# Fitting a minibinder to the strands of an LEA-2 protein

How does a small protein grip a surface that is both oily and charged? This site, on a late embryogenesis abundant (LEA-2 subgroup) domain-containing protein from Pentapetalae, is built mostly of strands. It offers backbone hydrogen bonds, hydrophobic side chains, and basic lysines and arginines, each calling for a different partner.

Target sequence: MVSVTLNAAYLDLGYLLNADLTMLANFTNPNKKVHVDFSSVIIYLYYGSTLIATQYVEPFSAARLQSRFATIHMVSSQVQLPLRESQRLVKQMEGNGVILEVRGIFRARSKLGTILRYSYNLYGRCSVMLTRPPDGIMLKKKCRTKR

Starting binder, 92 residues: GDDDDDEEDEEKYEELLPLLFDLVDEKFYEDSEDYFFYPDWGTKLSKKERRAAMAEIAVVFQKKFKELGFKSKKAVKKAEEAFDTVKDVMVN

The predicted pose of the binder on its target:
Amino acid sequence: MVSVTLNAAYLDLGYLLNADLTMLANFTNPNKKVHVDFSSVIIYLYYGSTLIATQYVEPFSAARLQSRFATIHMVSSQVQLPLRESQRLVKQMEGNGVILEVRGIFRARSKLGTILRYSYNLYGRCSVMLTRPPDGIMLKKKCRTKR
Amino acid sequence: GDDDDDEEDEEKYEELLPLLFDLVDEKFYEDSEDYFFYPDWGTKLSKKERRAAMAEIAVVFQKKFKELGFKSKKAVKKAEEAFDTVKDVMVN
């Protein structure tokens, strides 16, 4: 995750989350000799345990040592939060920042030599802390990629 | 016959190849910190470490290869070439 902006976040009726988030993601293939294709890329946005938005990214290829950037726009409209999560969001907006989690599932195929192909899933996860709108800037991130 | 042996050996190859990739993944794949998407197959390992890892994989691969009992020289060569391709990619 290169940058994240929280464009809007507010609760209707105290528990219905409306949110608008833009992120710039860097998809990097660090391998010198492995080419990777991605046929399915799904991005999930969570507040606490609640899934608040889903987005799809078009399939792409990452050659050896190549990076690819994508802008991903996540929108939540009237998403019901549990009471504890609604209360926590309010406190976070009044305090040191809103904490969101971004999760990704990537269906990948690696190519080794001319004929050897290996398909697998990769799981990305970032926890981000964002100031409240209108600034909505990322203060802190912690990311990982797993098999 | 030879045609039946080829079909049986192809099924054995299809079993053997996923094992090779699982062994590579176990020895080389590293979870990434700081990155949302970063598929890393041991990019921080030295060539010596990569060679040692492939030597360990070779032991397990050879054992399974012998257990499967390939019958044709074609199939044996195909399996050996697959291992050699992976070794070259991961070491060099």

Structures and outcomes here are all computed, and no binding has been measured.

At the start, a long binder loop pairs its backbone with target C143 to T145 and lays F36 and F37 on a hydrophobic patch around target F106. The binder's first and third helices meet target L112 and L116. Each trial edits the template, meaning the best design so far, and is compared with it.

## Trial 1: D40G

What happens when the binder loop's D40 becomes glycine?

Result: The variant ranks better and becomes the template. Both residues only graze target P30 and N31, but their neighbours shift. Binder P39 gains target F38, W41 gains target L112, and Y38 trades target T28 for T145. Glycine's flexibility may let the loop settle more closely.

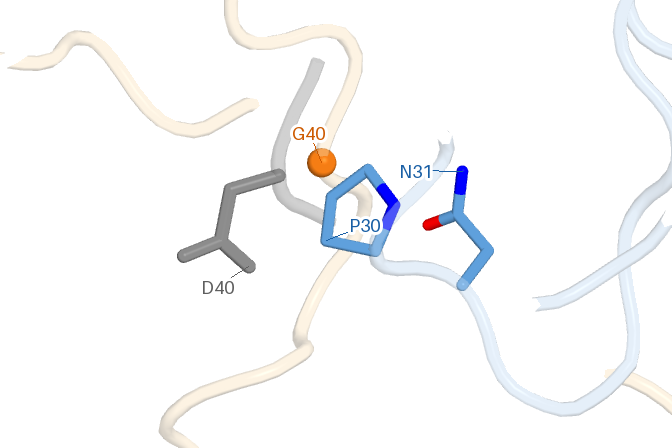
D40G beside target P30 and N31, with the old side chain gray, the new one orange and target residues blue. Throughout, dashed lines are the polar contacts of just the one model drawn; the text goes by what most predictions agree on, which may be fewer bonds.

## Trial 2: E30D

Does shortening the loop's E30 to aspartate matter?

Result: The ranking is about the same, so the template stays. The charge is preserved, and neither residue holds a steady contact with the target.

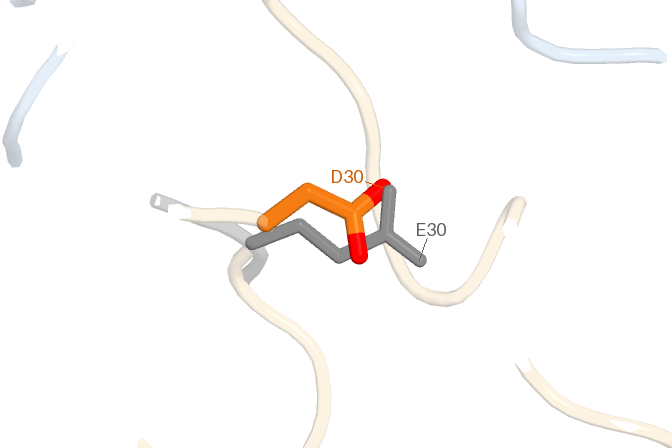
E30D, with no target residue near enough to draw.

## Trial 3: Y29L, T43K, V86Y

How does the binder fare with Y29L and T43K in the loop and V86Y in the third helix?

Result: It ranks far worse, with no reliable placement on the target. In the template, Y29 rests against target L122, K146 and R147, T43 meets target P30 and N31, and V86 brushes target L112 and L116. Lysine's charge near a basic surface or tyrosine's bulk at 86 could hurt, but no edit is isolated.

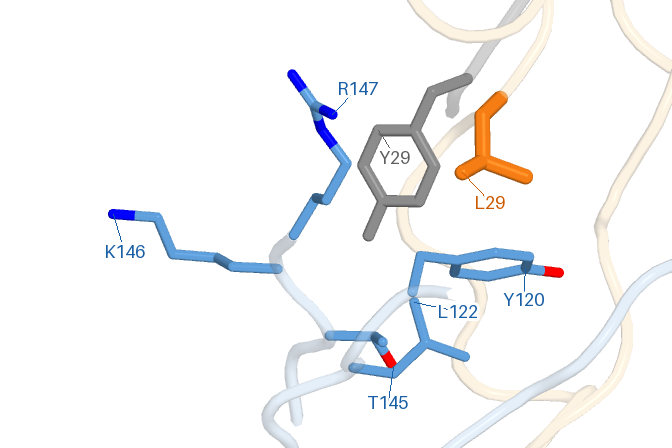
Y29L overlaid on the template's pose, near target L122, K146 and R147.

## Trial 4: Y29D, T85A, V89Y, M90P

What if the loop takes Y29D and the third helix takes T85A, V89Y and M90P?

Result: This combination ranks worse. D29 gives up the tyrosine's contacts, A85 meets target L112 instead of L116, and Y89 leaves target K33 and L112 to hydrogen-bond with N31. Binder W41 loses its own bond to that asparagine, so Y89 may be displacing it. Position 90 has no steady contact either way, though proline could disturb the helix.

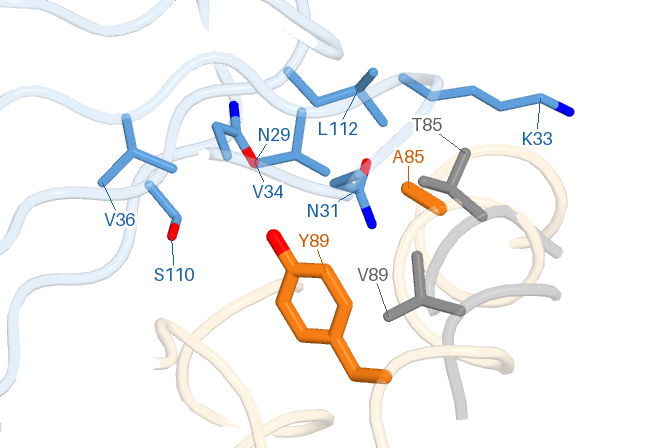
V89Y and T85A near target N31, K33 and L112, with the old binder overlaid on the new pose.

## Trial 5: F36S, W41Y, V89L

Where do the loop edits F36S and W41Y lead, together with V89L in the third helix?

Result: The design ranks far worse, and its pose becomes uncertain. F36 fills a broad patch including target I43, V102, F106 and C126, which a small polar serine could hardly cover. That is a plausible cause, but W41's fit against target Y118 and Y120 and V89's against target K33 and L112 are also at stake.

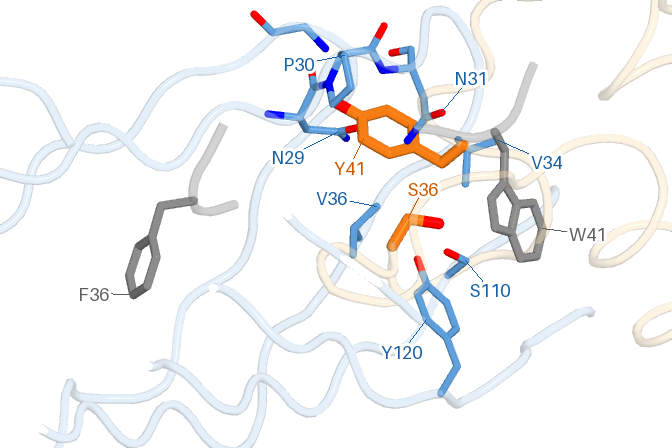
F36S and W41Y overlaid on the template's pose, with target N31, V34, S110 and Y120.

## Trial 6: Y35L, F37D, P39A

What follows from making Y35L, F37D and P39A in the loop?

Result: The variant ranks worse. D37 abandons the phenylalanine's contacts with target F27, F38 and F106, a poor setting for a charge. A39 keeps the backbone bond to target N31 but loses proline's packing. L35 moves onto target V102 and F106, while binder F36 loses V102 and D34 loses its pairing with target C143. The loop appears to slip out of register.

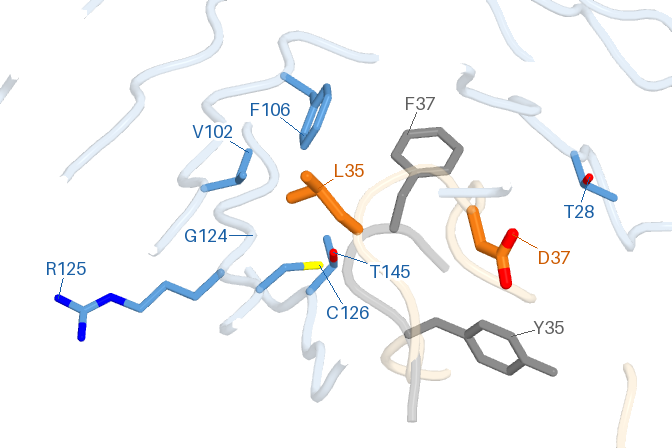
Y35L and F37D near target T28, V102 and F106, with the old binder overlaid on the new pose.

## Trial 7: S32N, Y38L, T43S

How do the loop edits S32N, Y38L and T43S compare with the template?

Result: Together they rank worse. L38 finds hydrophobic partners in target F38 and L122, but S43 loses target P30 and N31. Backbone pairing also breaks between binder 32 and target T145, binder D34 and target C143, and binder Y35 and target R144. The new packing seems not to repay the frayed strand.

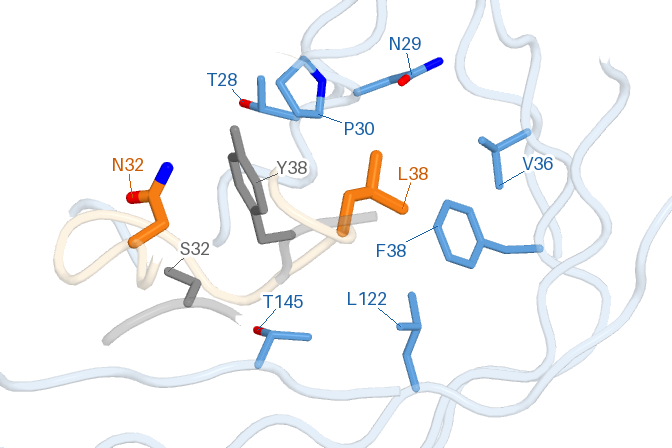
Y38L and S32N with target P30, F38, L122 and T145.

## Trial 8: D31F, P39G, G40E, V86T

What comes of D31F, P39G and G40E in the loop, plus V86T in the third helix?

Result: The binder ranks far worse and finds no dependable pose. The edits remove an acid beside target K146, strip the proline ring from target P30 and F38, and alter a marginal helix contact. They also return an acid to position 40, where glycine is favored over aspartate. Their shares cannot be separated.

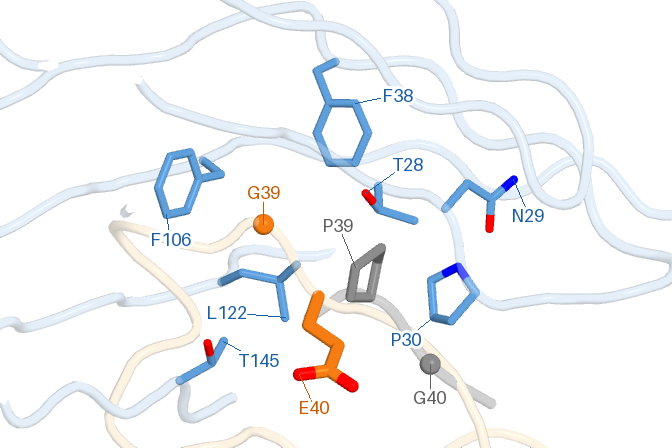
P39G and G40E overlaid on the template's pose, near target T28, P30 and F38.

## Trial 9: D34L

What does leucine do in place of the loop's D34?

Result: This edit alone ranks far worse, leaving the complex without a trustworthy pose. D34 bonds to target C143 through its backbone, which leucine could also do, so the contacts do not explain the drop. Aspartate may shape the loop or suit the basic surroundings, whereas a hydrophobic residue might compete for the nearby patch.

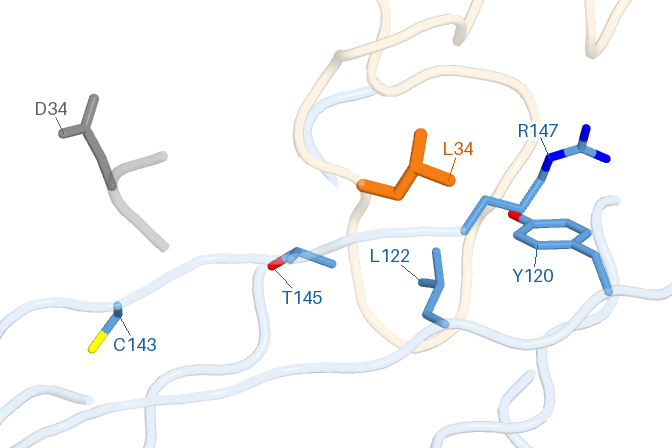
D34L overlaid on the template's pose, with target L122, C143 and T145.

## Trial 10: Y29G, D31E, P39A, T85V

What is the effect of Y29G, D31E and P39A in the loop, with T85V in the third helix?

Result: The set ranks better, and all its edits carry forward. G29 surrenders most of the tyrosine's contacts, but the longer E31 forms a salt bridge with target K146 and bonds to the backbone of target R147. A39 has the backbone NH that proline lacks, and it pairs with target T28. V85 offers target L116 a fully hydrophobic partner. Any of these may contribute, though P39A also appears in trial 6, which ranks worse.

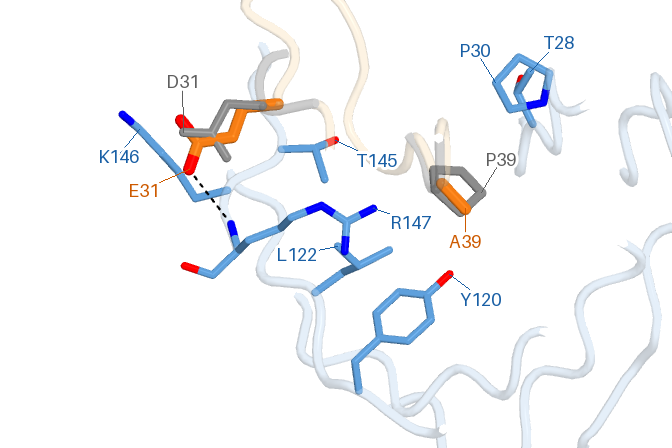
P39A and D31E with target T28, P30, K146 and R147.

## Trial 11: D6E, E30D, K87E

How do the helix edits D6E and K87E fare alongside E30D in the loop?

Result: They rank worse. Positions 6 and 87 have no steady target contact before or after, while D30 gains a backbone bond to target R147. Binder L17 loses target L116, and D22 loses its bond to target Y118. The charge reversal at 87 might shift the helices, but the cause is unclear.

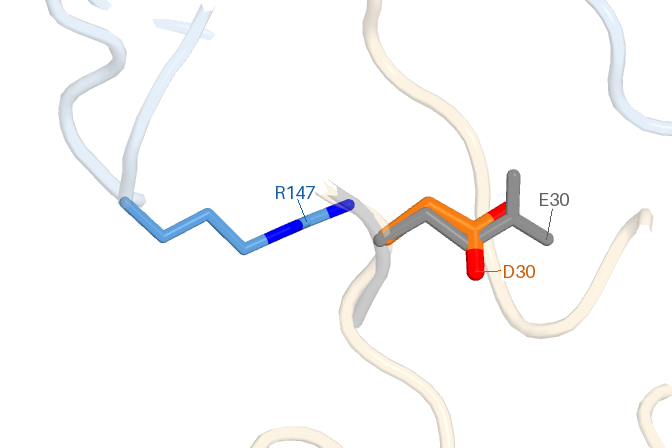
E30D beside target R147.

## Trial 12: L45K

Does lysine at the loop's L45 make a difference?

Result: The ranking is essentially unchanged, and the edit is not kept. Neither side chain engages the target steadily, which may be why a charge is tolerated.

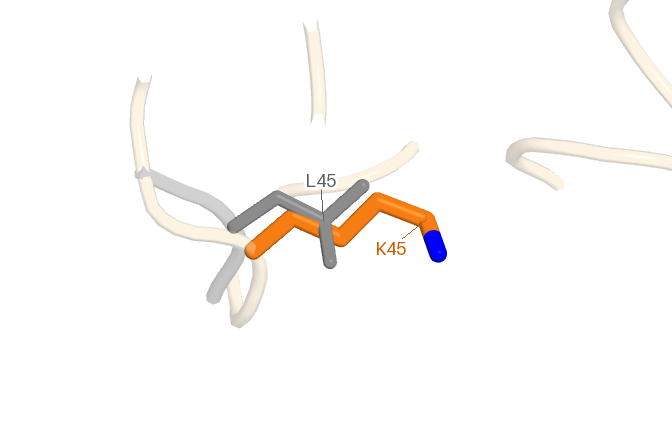
L45K, with no target residue within drawing range.

## Trial 13: V24A, E30D, Y35S

What happens with V24A in the first helix and E30D and Y35S in the loop?

Result: The variant ranks better and is the new template. Position 24 stays off the interface, and 30 still just brushes target R147. S35 retains the backbone bonds to target R144 and T145, suggesting that the ring is dispensable. Binder E33 gains a salt bridge with target K146, and D25 takes over from D22 in bonding to target Y118, although W41 loses target L112. The gain belongs to the set as a whole.

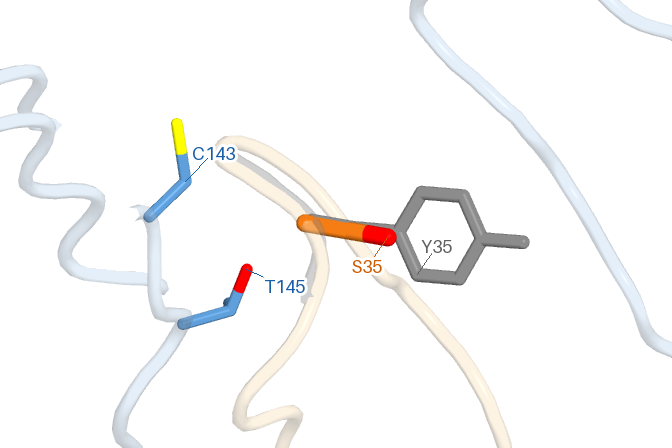
Y35S next to target C143 and T145.

## Trial 14: D34F, F37N, A39F

Where does the design stand after the loop edits D34F, F37N and A39F?

Result: It ranks far worse, with no convincing pose. Position 34 again turns hydrophobic, and F37, which lies on target F27, F38, F106 and L122, again turns polar. Both echo earlier setbacks. A large ring at 39 might also crowd target F38.

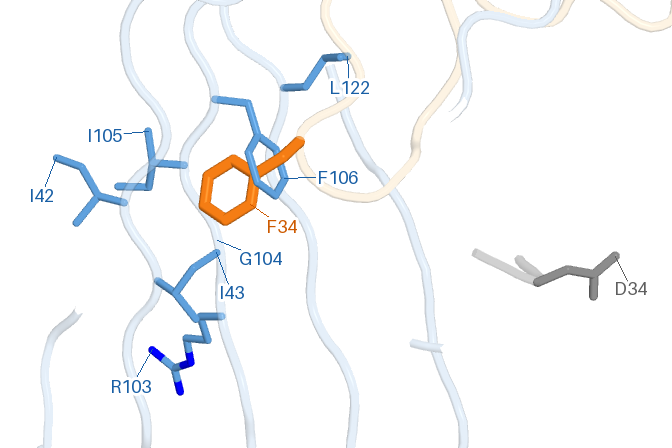
D34F overlaid on the template's pose, near target I43, F106 and L122.

## Trial 15: E81V

What does valine do at E81, in the third helix?

Result: The edit ranks worse. Neither residue contacts the target steadily, yet binder F21 loses target L112, D25 its bond to target Y118, and E31 its salt bridge with target K146. Valine suits helices less well than glutamate, so the effect may be indirect.

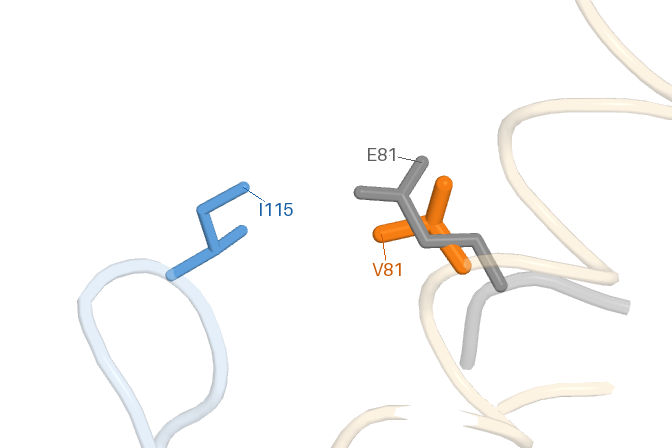
E81V near target I115.

## Trial 16: G29Y, S32D, S35A, M90F

How does the binder respond to G29Y, S32D and S35A in the loop and M90F in the third helix?

Result: It ranks far worse. D32 and A35 keep their backbone bonds, and F90 meets target L112 as methionine does. Y29 regains target L122, K146 and R147, but binder E31 and E33 lose their salt bridges with K146, and E31 its bond to R147. Tyrosine may compete with these acids, though that alone need not explain so large a drop.

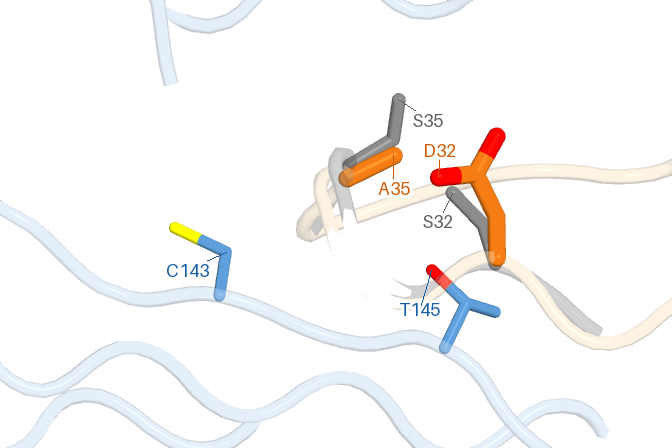
S35A and S32D beside target C143 and T145.

## Trial 17: D30E, S32D, V85I

What changes with D30E and S32D in the loop and V85I in the third helix?

Result: The variant ranks level with the template, which stays. E30 still skims target R147, and D32 keeps the pairing with target T145, so S32D seems an unlikely sole cause of the previous drop. I85 adds target I115 to its contacts with L112 and L116, without a net benefit.

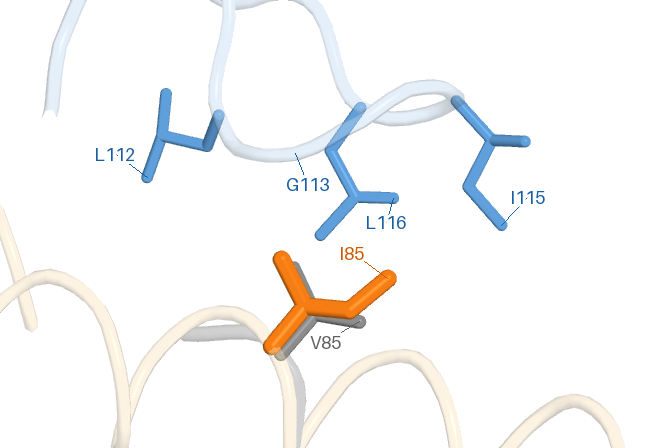
V85I with target L112, I115 and L116.

## The final design

The best design comes from trial 13 and carries V24A, Y29G, E30D, D31E, Y35S, P39A, D40G and T85V. It ranks far better than the start, and its interface is predicted with confidence.

Final binder: GDDDDDEEDEEKYEELLPLLFDLADEKFGDESEDSFFYAGWGTKLSKKERRAAMAEIAVVFQKKFKELGFKSKKAVKKAEEAFDVVKDVMVN

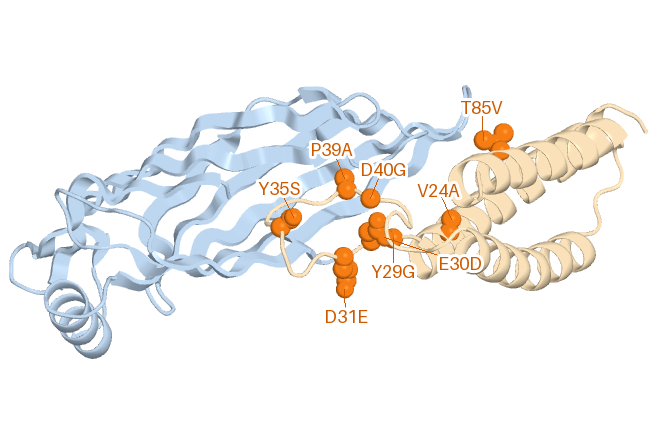
The final complex, with the target pale blue, the binder pale orange and side chains that differ from the start as orange spheres.

## What this target wants from a binder

The predictions favor a loop whose backbone pairs with target C143 to T145 through binder positions 32, 34 and 35. They favor aspartate at 34, while serine suffices at 35. Binder F36 and F37 cover the hydrophobic patch around target F106, Y38 meets target P30 and T145, and W41 lies against target Y118 and Y120. Glycine is preferred at 40, and the best design also has small residues at 29 and 39.

Around this core, the models favor acids at binder 25, 31, 33 and 88, facing target R147, K146 and K33. Hydrophobic residues at binder 17, 21, 85, 89 and 90 cover target L112 and L116.

The clearest predicted liabilities, each tested alone, are leucine at 34 and, less severely, valine at 81. Combined edits also argue against polar replacements for F36 or F37 and against changes that break the backbone pairing or the salt bridges to target K146.